# Tuning an antibody against a Deinococcus polyketide cyclase

Our target is a polyketide cyclase from Deinococcus, possibly just one domain of it. The site spans strands, loops and a helical stretch, mixing charged side chains with hydrophobic ones.

Here is the target: MWTYEHQAITTATPDALYRLWTNVTTWPEWNTDLQRADLRGAFTTGSHIDMLSAQGTLTLRLTDVQEHHAFTDEVELDGLHVRTTHRLDALPDGRTRITYRMEITGEHADTRGAEIGPAITGDFPDTVAALIRHAER

And here is the antibody Fv we start from: VH: QITLKESGPTLVKPTQTLTLTCTFSGFSLKTKNGNVSWIRQPPGKALEWLASIGFIIDKQYNPSLKSRLTVTKDTSKNQVVLTMTNMDPVDTATYYCARMVNAVFDYWGQGTLVTVSS VL: DIQMTQSPSSLSTSVGDRVTITCRASQDIVWGLAWYQQKPGKAPKLLIYDASKLQSGVASRFSGSGSGTDFTFTISSLQPEDVATYFCQQGGLNSTTFGQGTKLEIK

Here is the predicted structure of the unmutated complex.
Amino acid sequence: MWTYEHQAITTATPDALYRLWTNVTTWPEWNTDLQRADLRGAFTTGSHIDMLSAQGTLTLRLTDVQEHHAFTDEVELDGLHVRTTHRLDALPDGRTRITYRMEITGEHADTRGAEIGPAITGDFPDTVAALIRHAER
Amino acid sequence: QITLKESGPTLVKPTQTLTLTCTFSGFSLKTKNGNVSWIRQPPGKALEWLASIGFIIDKQYNPSLKSRLTVTKDTSKNQVVLTMTNMDPVDTATYYCARMVNAVFDYWGQGTLVTVSS
Amino acid sequence: DIQMTQSPSSLSTSVGDRVTITCRASQDIVWGLAWYQQKPGKAPKLLIYDASKLQSGVASRFSGSGSGTDFTFTISSLQPEDVATYFCQQGGLNSTTFGQGTKLEIK
């Protein structure tokens, strides 16, 4: 299993951050790896998100959605299972902690997963920082 | 400067296997900077996408031809190799390699005409 | 697979004329619709991407529009160097298909 986690703290509320997450068509505004993203149906467990990036198209499946708190998406890549969890935790001082965590499992997780994982998650710090900037506007 | 160039045989007999090499420069398949794709064009006909190979999304094949196609890469040499089995005269075409970025092909090789004839 | 149908298949017109080529998809196109120019003996050249965005270095007389299933490519004022075959292309989920082409000639 290959894993990566990034956390950041913001003055933006969980509600403001979650609204940006549910507005999937605007994801390219704060995620520069994406050219387009489209949600099929509602932002709920079982729905799909179609993404276009430099590498081509991918479809994510939403496997867990906790309104105003978290969501998890999953995709299969050449026998690898890629799970990404996004979470918002309200802090006692009124700030919010954002957590992006990726887990790669499957037959070749220790080899192919370790090769592609850093390329996918290397942008998490910048993506989270841009999300924060949009939420604090 | 981004360039791509196809190399390989120009004449193949029916039932033989075609092997083509794409040599490229100005970008790498070890990054998120797109894919290398193979596209063919029979004389006077439409373009047909064959296969793509990248870094994160490794290999994709045209479903109607998947059983005949193999694409591989050598990232240290900036090369992609297409193999197509059981060639037939209807496979006579110009074969291109191109860079795919955001689902479009922004740089193309000059193409190589492959004739399949007995 | 999404089929792409271009109209007309060929067109002959005069320098300075406005040229319009249409492309219709068998299903809604969400992303990746592009237009290419191909001159005889040459590889295709990308002109328009994402239905309406002009590729860098491409003349402003070329434009594109449309959404869903119906797309239009326009040359505002035909120039002699625009004699070519033009193709539309969609790039969907693990799929890429091209239109059959429109051959453009000058009278």

Every structure and binding change we discuss is a computed prediction, not an observation. Numbering runs sequentially along each chain. I label antibody residues heavy or light, and call the best design so far the baseline.

## 1. Heavy Phe55His and Asn102Asp

The variant with heavy Phe55His and Asn102Asp is expected to bind far less tightly than the baseline, our starting design. Heavy Phe55 lies against target Glu115, Ile116 and Ala119, while heavy Asn102 hydrogen-bonds to the backbone of target Ala54. The mutant cannot be placed reliably, so we can blame neither mutation alone. We keep neither.

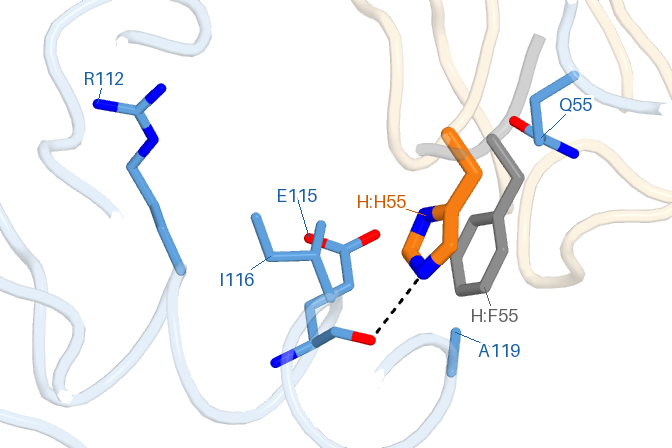
Heavy Phe55His, old side chain gray and new one orange, with target Gln55, Glu115, Ile116 and Ala119 in blue. Dashes in these pictures mark polar contacts in a single prediction; the discussion ignores those that don't recur across predictions.

## 2. Heavy Gly34Ser

When heavy Gly34Ser is introduced, the predicted complex is about as tight as before. Glycine's backbone hydrogen-bonds to target Gln55, whereas serine only grazes target Ala54 and Gln55. A new backbone bond between heavy Asn102 and target Ala54 may compensate. Glycine stays.

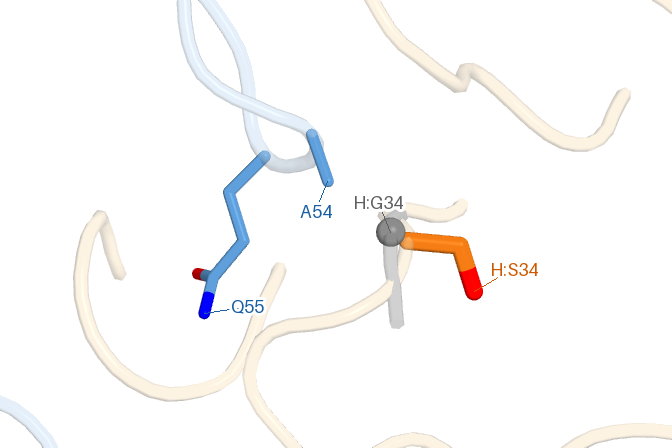
Heavy Gly34Ser beside target Ala54 and Gln55.

## 3. Heavy Ile57Leu and light Asp50Glu

Heavy Ile57Leu with light Asp50Glu is predicted to leave the antibody less able to bind. Leucine still rests against target Gln55 and Leu58 but loses the backbone bond to Gln55. The longer glutamate trades a salt bridge with target Arg36 for a hydrogen bond to target Gln35. Either loss could matter, and we drop both mutations.

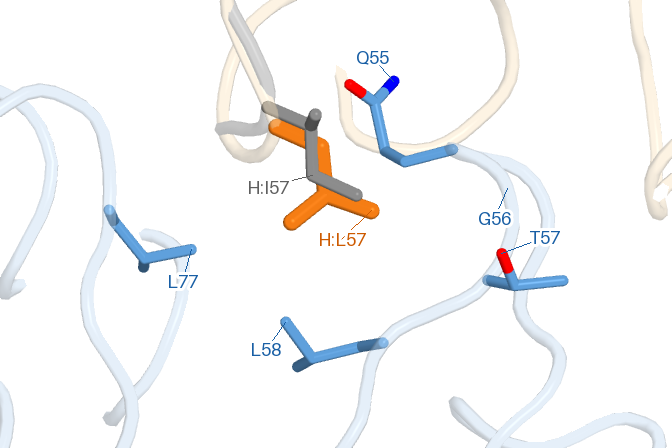
Heavy Ile57Leu with target Gln55, Gly56 and Leu58.

## 4. Heavy Ile56Leu and Val101Leu

With heavy Ile56Leu and Val101Leu, computed affinity falls far below the baseline. Heavy Leu56 retains contact with target Gln55 and Ile120 but loses a backbone bond to target Arg112. Heavy Leu101 meets target Ala54, as valine does. These modest shifts hardly explain so large a drop, and we discard the pair.

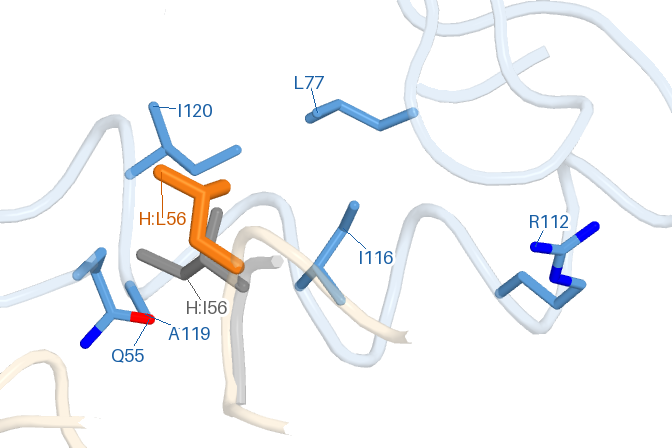
Heavy Ile56Leu with target Gln55, Arg112 and Ile120.

## 5. Heavy Gly34Asp and Asn102Tyr

Heavy Gly34Asp plus Asn102Tyr is expected to bind about as well as the baseline. Aspartate preserves the backbone bond to target Gln55. Tyrosine covers more surface than asparagine, reaching beyond target Gln35 to lie against Leu52, Ser53 and Ala54. The pair brings no net gain, so the baseline stands.

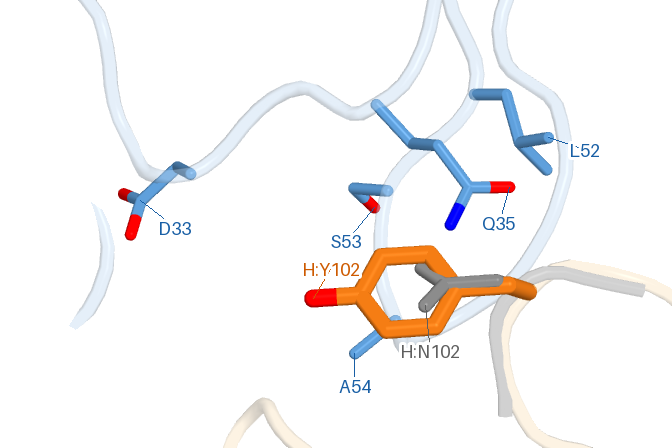
Heavy Asn102Tyr with target Gln35, Leu52, Ser53 and Ala54.

## 6. Heavy Gly34Tyr and Ile57Thr

When heavy Gly34Tyr and Ile57Thr go in, the modelled complex is far weaker. Both original residues make backbone bonds to target Gln55, and the mutant has no trustworthy bound structure. Crowding by tyrosine or lost hydrophobic contact from isoleucine is plausible, but unproven. Neither mutation is retained.

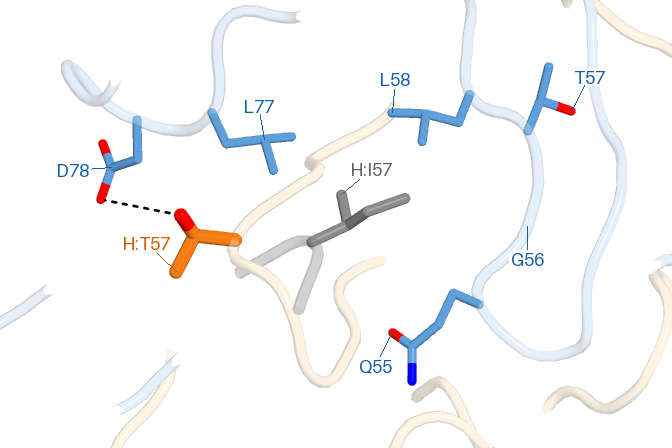
Heavy Ile57Thr with target Gln55, Gly56 and Leu58.

## 7. Heavy Phe55Leu

Heavy Phe55Leu is predicted to leave the antibody about as able to bind. Leucine keeps the backbone bond to target Gln55 and the contact with Ala119, while letting go of Glu115 and Ile116. The ring's wider reach therefore seems dispensable, though without a gain we keep phenylalanine.

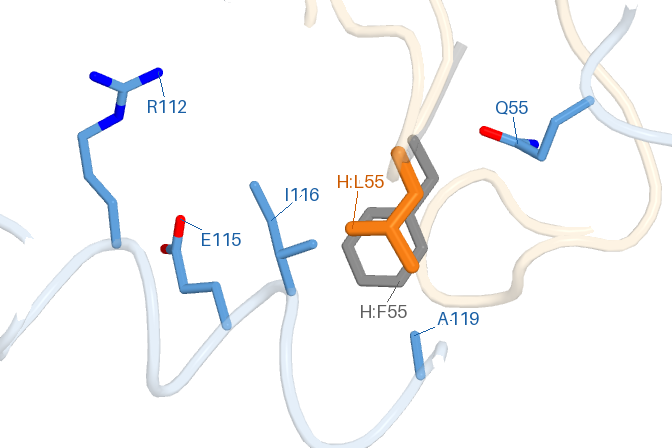
Heavy Phe55Leu with target Gln55, Glu115, Ile116 and Ala119.

## 8. Heavy Lys32Met and Asn102Val

With heavy Lys32Met and Asn102Val, computed affinity declines sharply. Lysine forms salt bridges with target Asp33 and Asp123, which neutral methionine cannot make. Valine likewise lacks the amide that bonds to target Ala54. The mutant's placement is uncertain, and we cannot separate the two effects. We drop both.

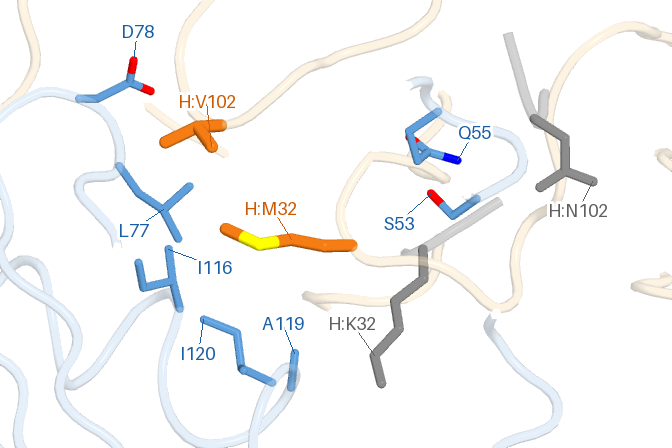
Heavy Lys32Met and Asn102Val with target Ser53, Gln55, Ala119 and Ile120.

## 9. Heavy Asn102Tyr

Heavy Asn102Tyr alone is expected to bind more tightly than the baseline. Asparagine touches target Gln35 and bonds to Ala54 through its side chain. Tyrosine makes a backbone-to-backbone bond there instead and lies across target Gln35, Ser53 and Ala54, a broader fit that probably explains the gain. Looking back, heavy Gly34Asp apparently cancels this benefit in trial 5. Heavy Tyr102 joins the baseline.

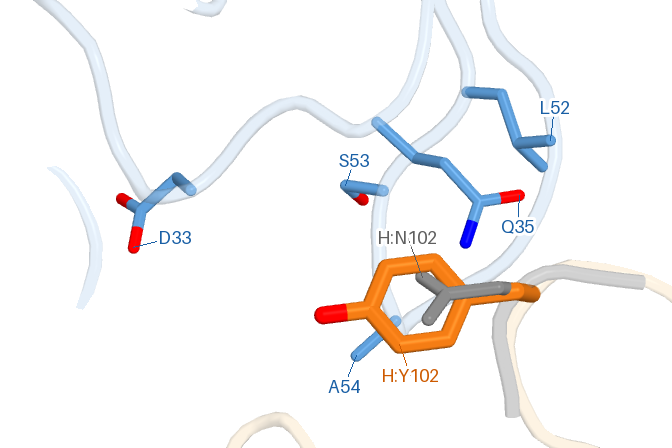
Heavy Asn102Tyr beside target Gln35, Ser53 and Ala54.

## 10. Heavy Thr31Gln

When heavy Thr31Gln is introduced, predicted binding is essentially no different. Threonine only brushes target Gln55, and glutamine finds no lasting partner, so this side chain probably contributes little. We keep threonine.

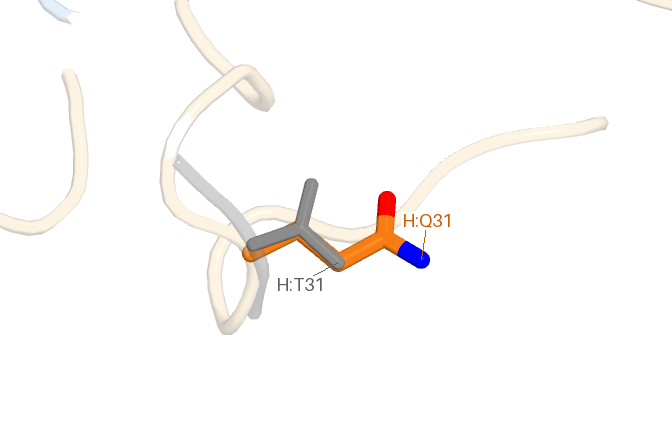
Heavy Thr31Gln, with no target residue close enough to draw.

## 11. Heavy Ile57Thr

Heavy Ile57Thr is predicted to leave the antibody less able to bind. Isoleucine nestles against target Gln55, Gly56 and Leu58. The smaller, polar threonine offers only a hydrogen bond to the Gln55 backbone, and heavy Phe55 loses its backbone bond to target Arg112. Hydrophobic bulk seems useful here, and isoleucine stays.

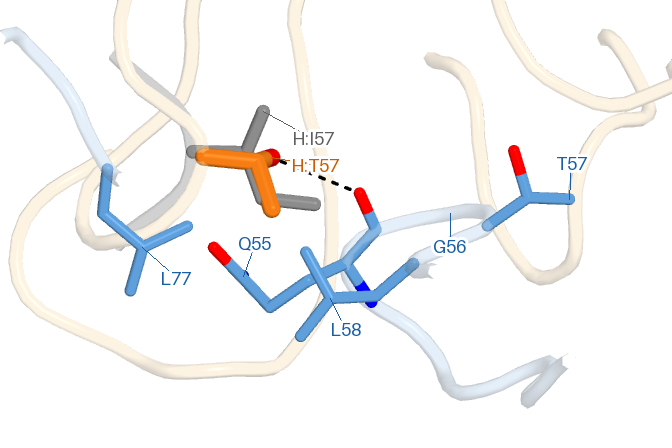
Heavy Ile57Thr beside target Gln55, Gly56 and Leu58.

## 12. Heavy Ile57His and light Asp50Tyr

With heavy Ile57His and light Asp50Tyr, computed affinity drops far below the baseline. Histidine still meets target Gln55 and Leu58, but no longer Gly56. Tyrosine gives up the salt bridge to target Arg36 and leans on Gln35. As in trial 3, losing that bridge accompanies a decline, but neither trial isolates it. We keep neither mutation.

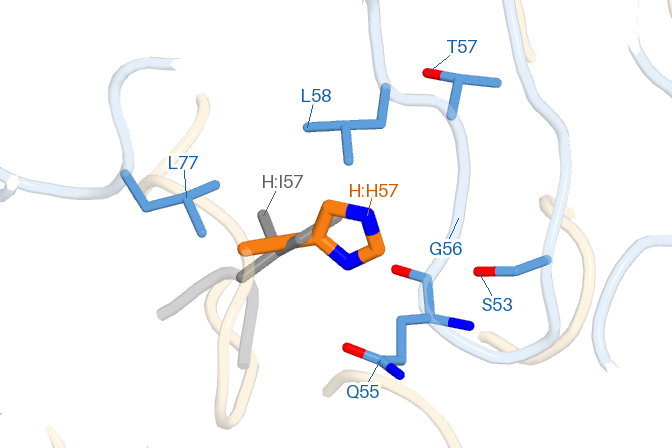
Heavy Ile57His with target Gln55, Gly56 and Leu58.

## 13. Heavy Thr31Ala

The heavy Thr31Ala variant is expected to bind about as well as the baseline. A glancing contact with target Gln55 becomes a backbone hydrogen bond, without evident benefit. Both larger and smaller side chains seem tolerated, and the baseline stands.

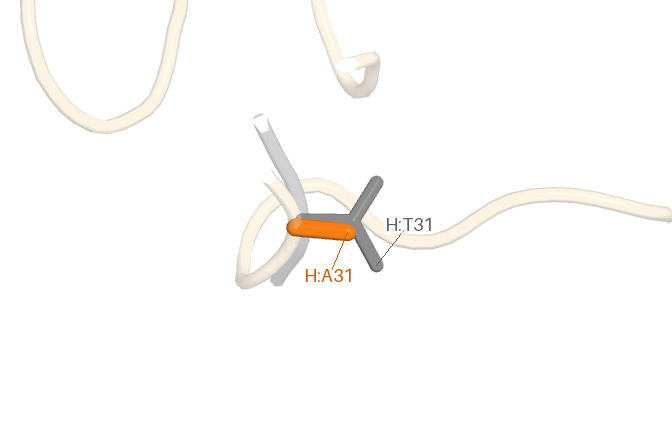
Heavy Thr31Ala, with no target residue near enough to show.

## 14. Heavy Asp58Glu and light Gly92Trp

When heavy Asp58Glu and light Gly92Trp are introduced, the predicted complex is tighter. Aspartate already touches target Arg112, but glutamate, one carbon longer, forms a salt bridge with it, though still near the like-charged target Asp78. Light Gly92 only skims target Thr57, whereas tryptophan rests against target Asp50. Light Trp31 also gains contact with target Ala37 and a hydrogen bond to target Thr57. Either mutation, or both, could be responsible, and both enter the baseline.

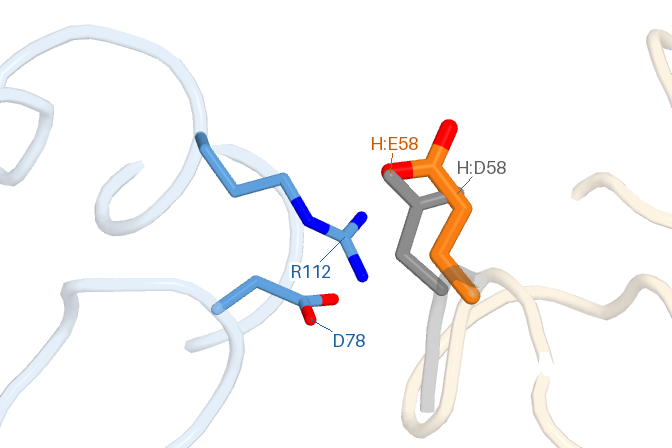
Heavy Asp58Glu with target Asp78 and Arg112.

## 15. Light Val30Gly

Light Val30Gly is predicted to reduce the antibody's ability to bind. Valine touches target Asp38 and makes a backbone bond to target Arg36, which glycine scarcely reaches. Next door, light Trp31 loses contact with target Ala37, Asp50 and Met51. Valine may hold this loop in shape better than flexible glycine does, and we keep it.

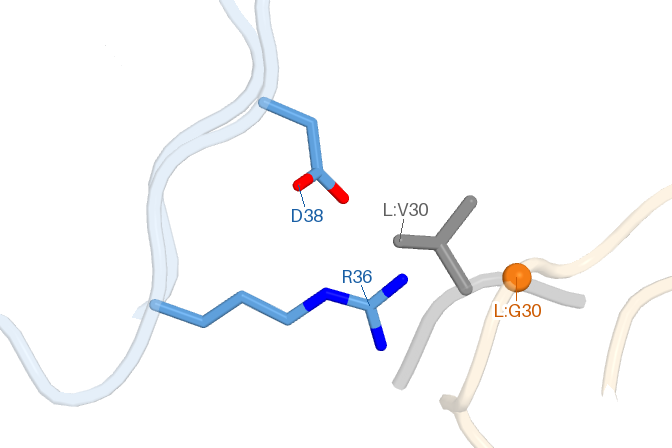
Light Val30Gly with target Arg36 and Asp38.

## 16. Heavy Asn33Lys

With heavy Asn33Lys, computed affinity is roughly on par with the baseline. Both side chains merely graze target Ala54 and Gln55, and the added charge finds no partner. Asparagine stays.

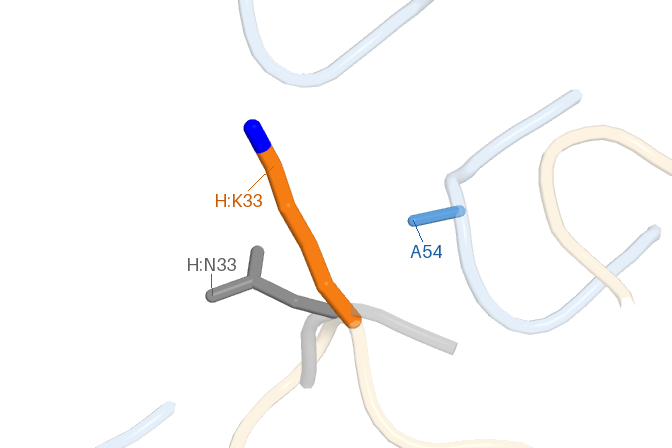
Heavy Asn33Lys beside target Ala54.

## What this target wants

Our best design carries heavy Asp58Glu, heavy Asn102Tyr and light Gly92Trp. It is predicted to bind far better than the start, with a confidently modelled interface.

Here is its sequence: VH: QITLKESGPTLVKPTQTLTLTCTFSGFSLKTKNGNVSWIRQPPGKALEWLASIGFIIEKQYNPSLKSRLTVTKDTSKNQVVLTMTNMDPVDTATYYCARMVYAVFDYWGQGTLVTVSS VL: DIQMTQSPSSLSTSVGDRVTITCRASQDIVWGLAWYQQKPGKAPKLLIYDASKLQSGVASRFSGSGSGTDFTFTISSLQPEDVATYFCQQGWLNSTTFGQGTKLEIK

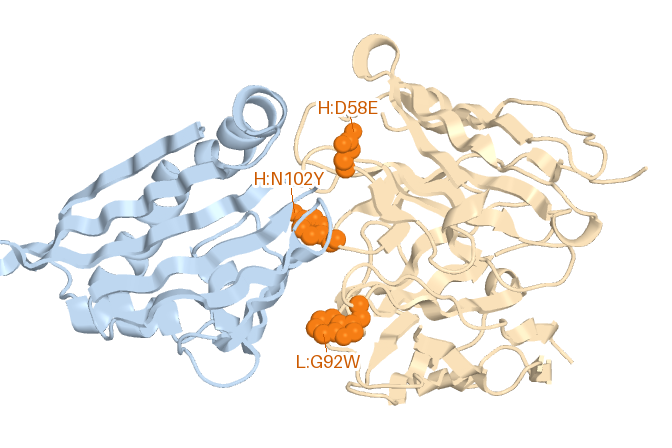
The whole final complex, target pale blue and antibody pale orange, with side chains that differ from the start as orange spheres.

The predictions favor a heavy chain that surrounds target Gln55 with hydrogen bonds, mostly from backbone. Around that anchor, they favor tyrosine at heavy 102 against target Ala54 and isoleucine at heavy 57 against target Leu58. Heavy 34 seems best kept small, heavy 55 accepts phenylalanine or leucine, and heavy 31 and 33 tolerate the changes tried. On the target's strands, light Val30 appears to support the broad contact of light Trp31.

Other preferences rest on paired mutations and are less certain. These are heavy Glu58 reaching target Arg112, bulky light Trp92 against target Asp50, heavy Ile56 and Val101 left intact, and the salt bridges of heavy Lys32 and light Asp50.

The predictions argue against threonine at heavy 57, glycine at light 30, and probably against removing the charges that pair with target Asp33, Asp123 and Arg36.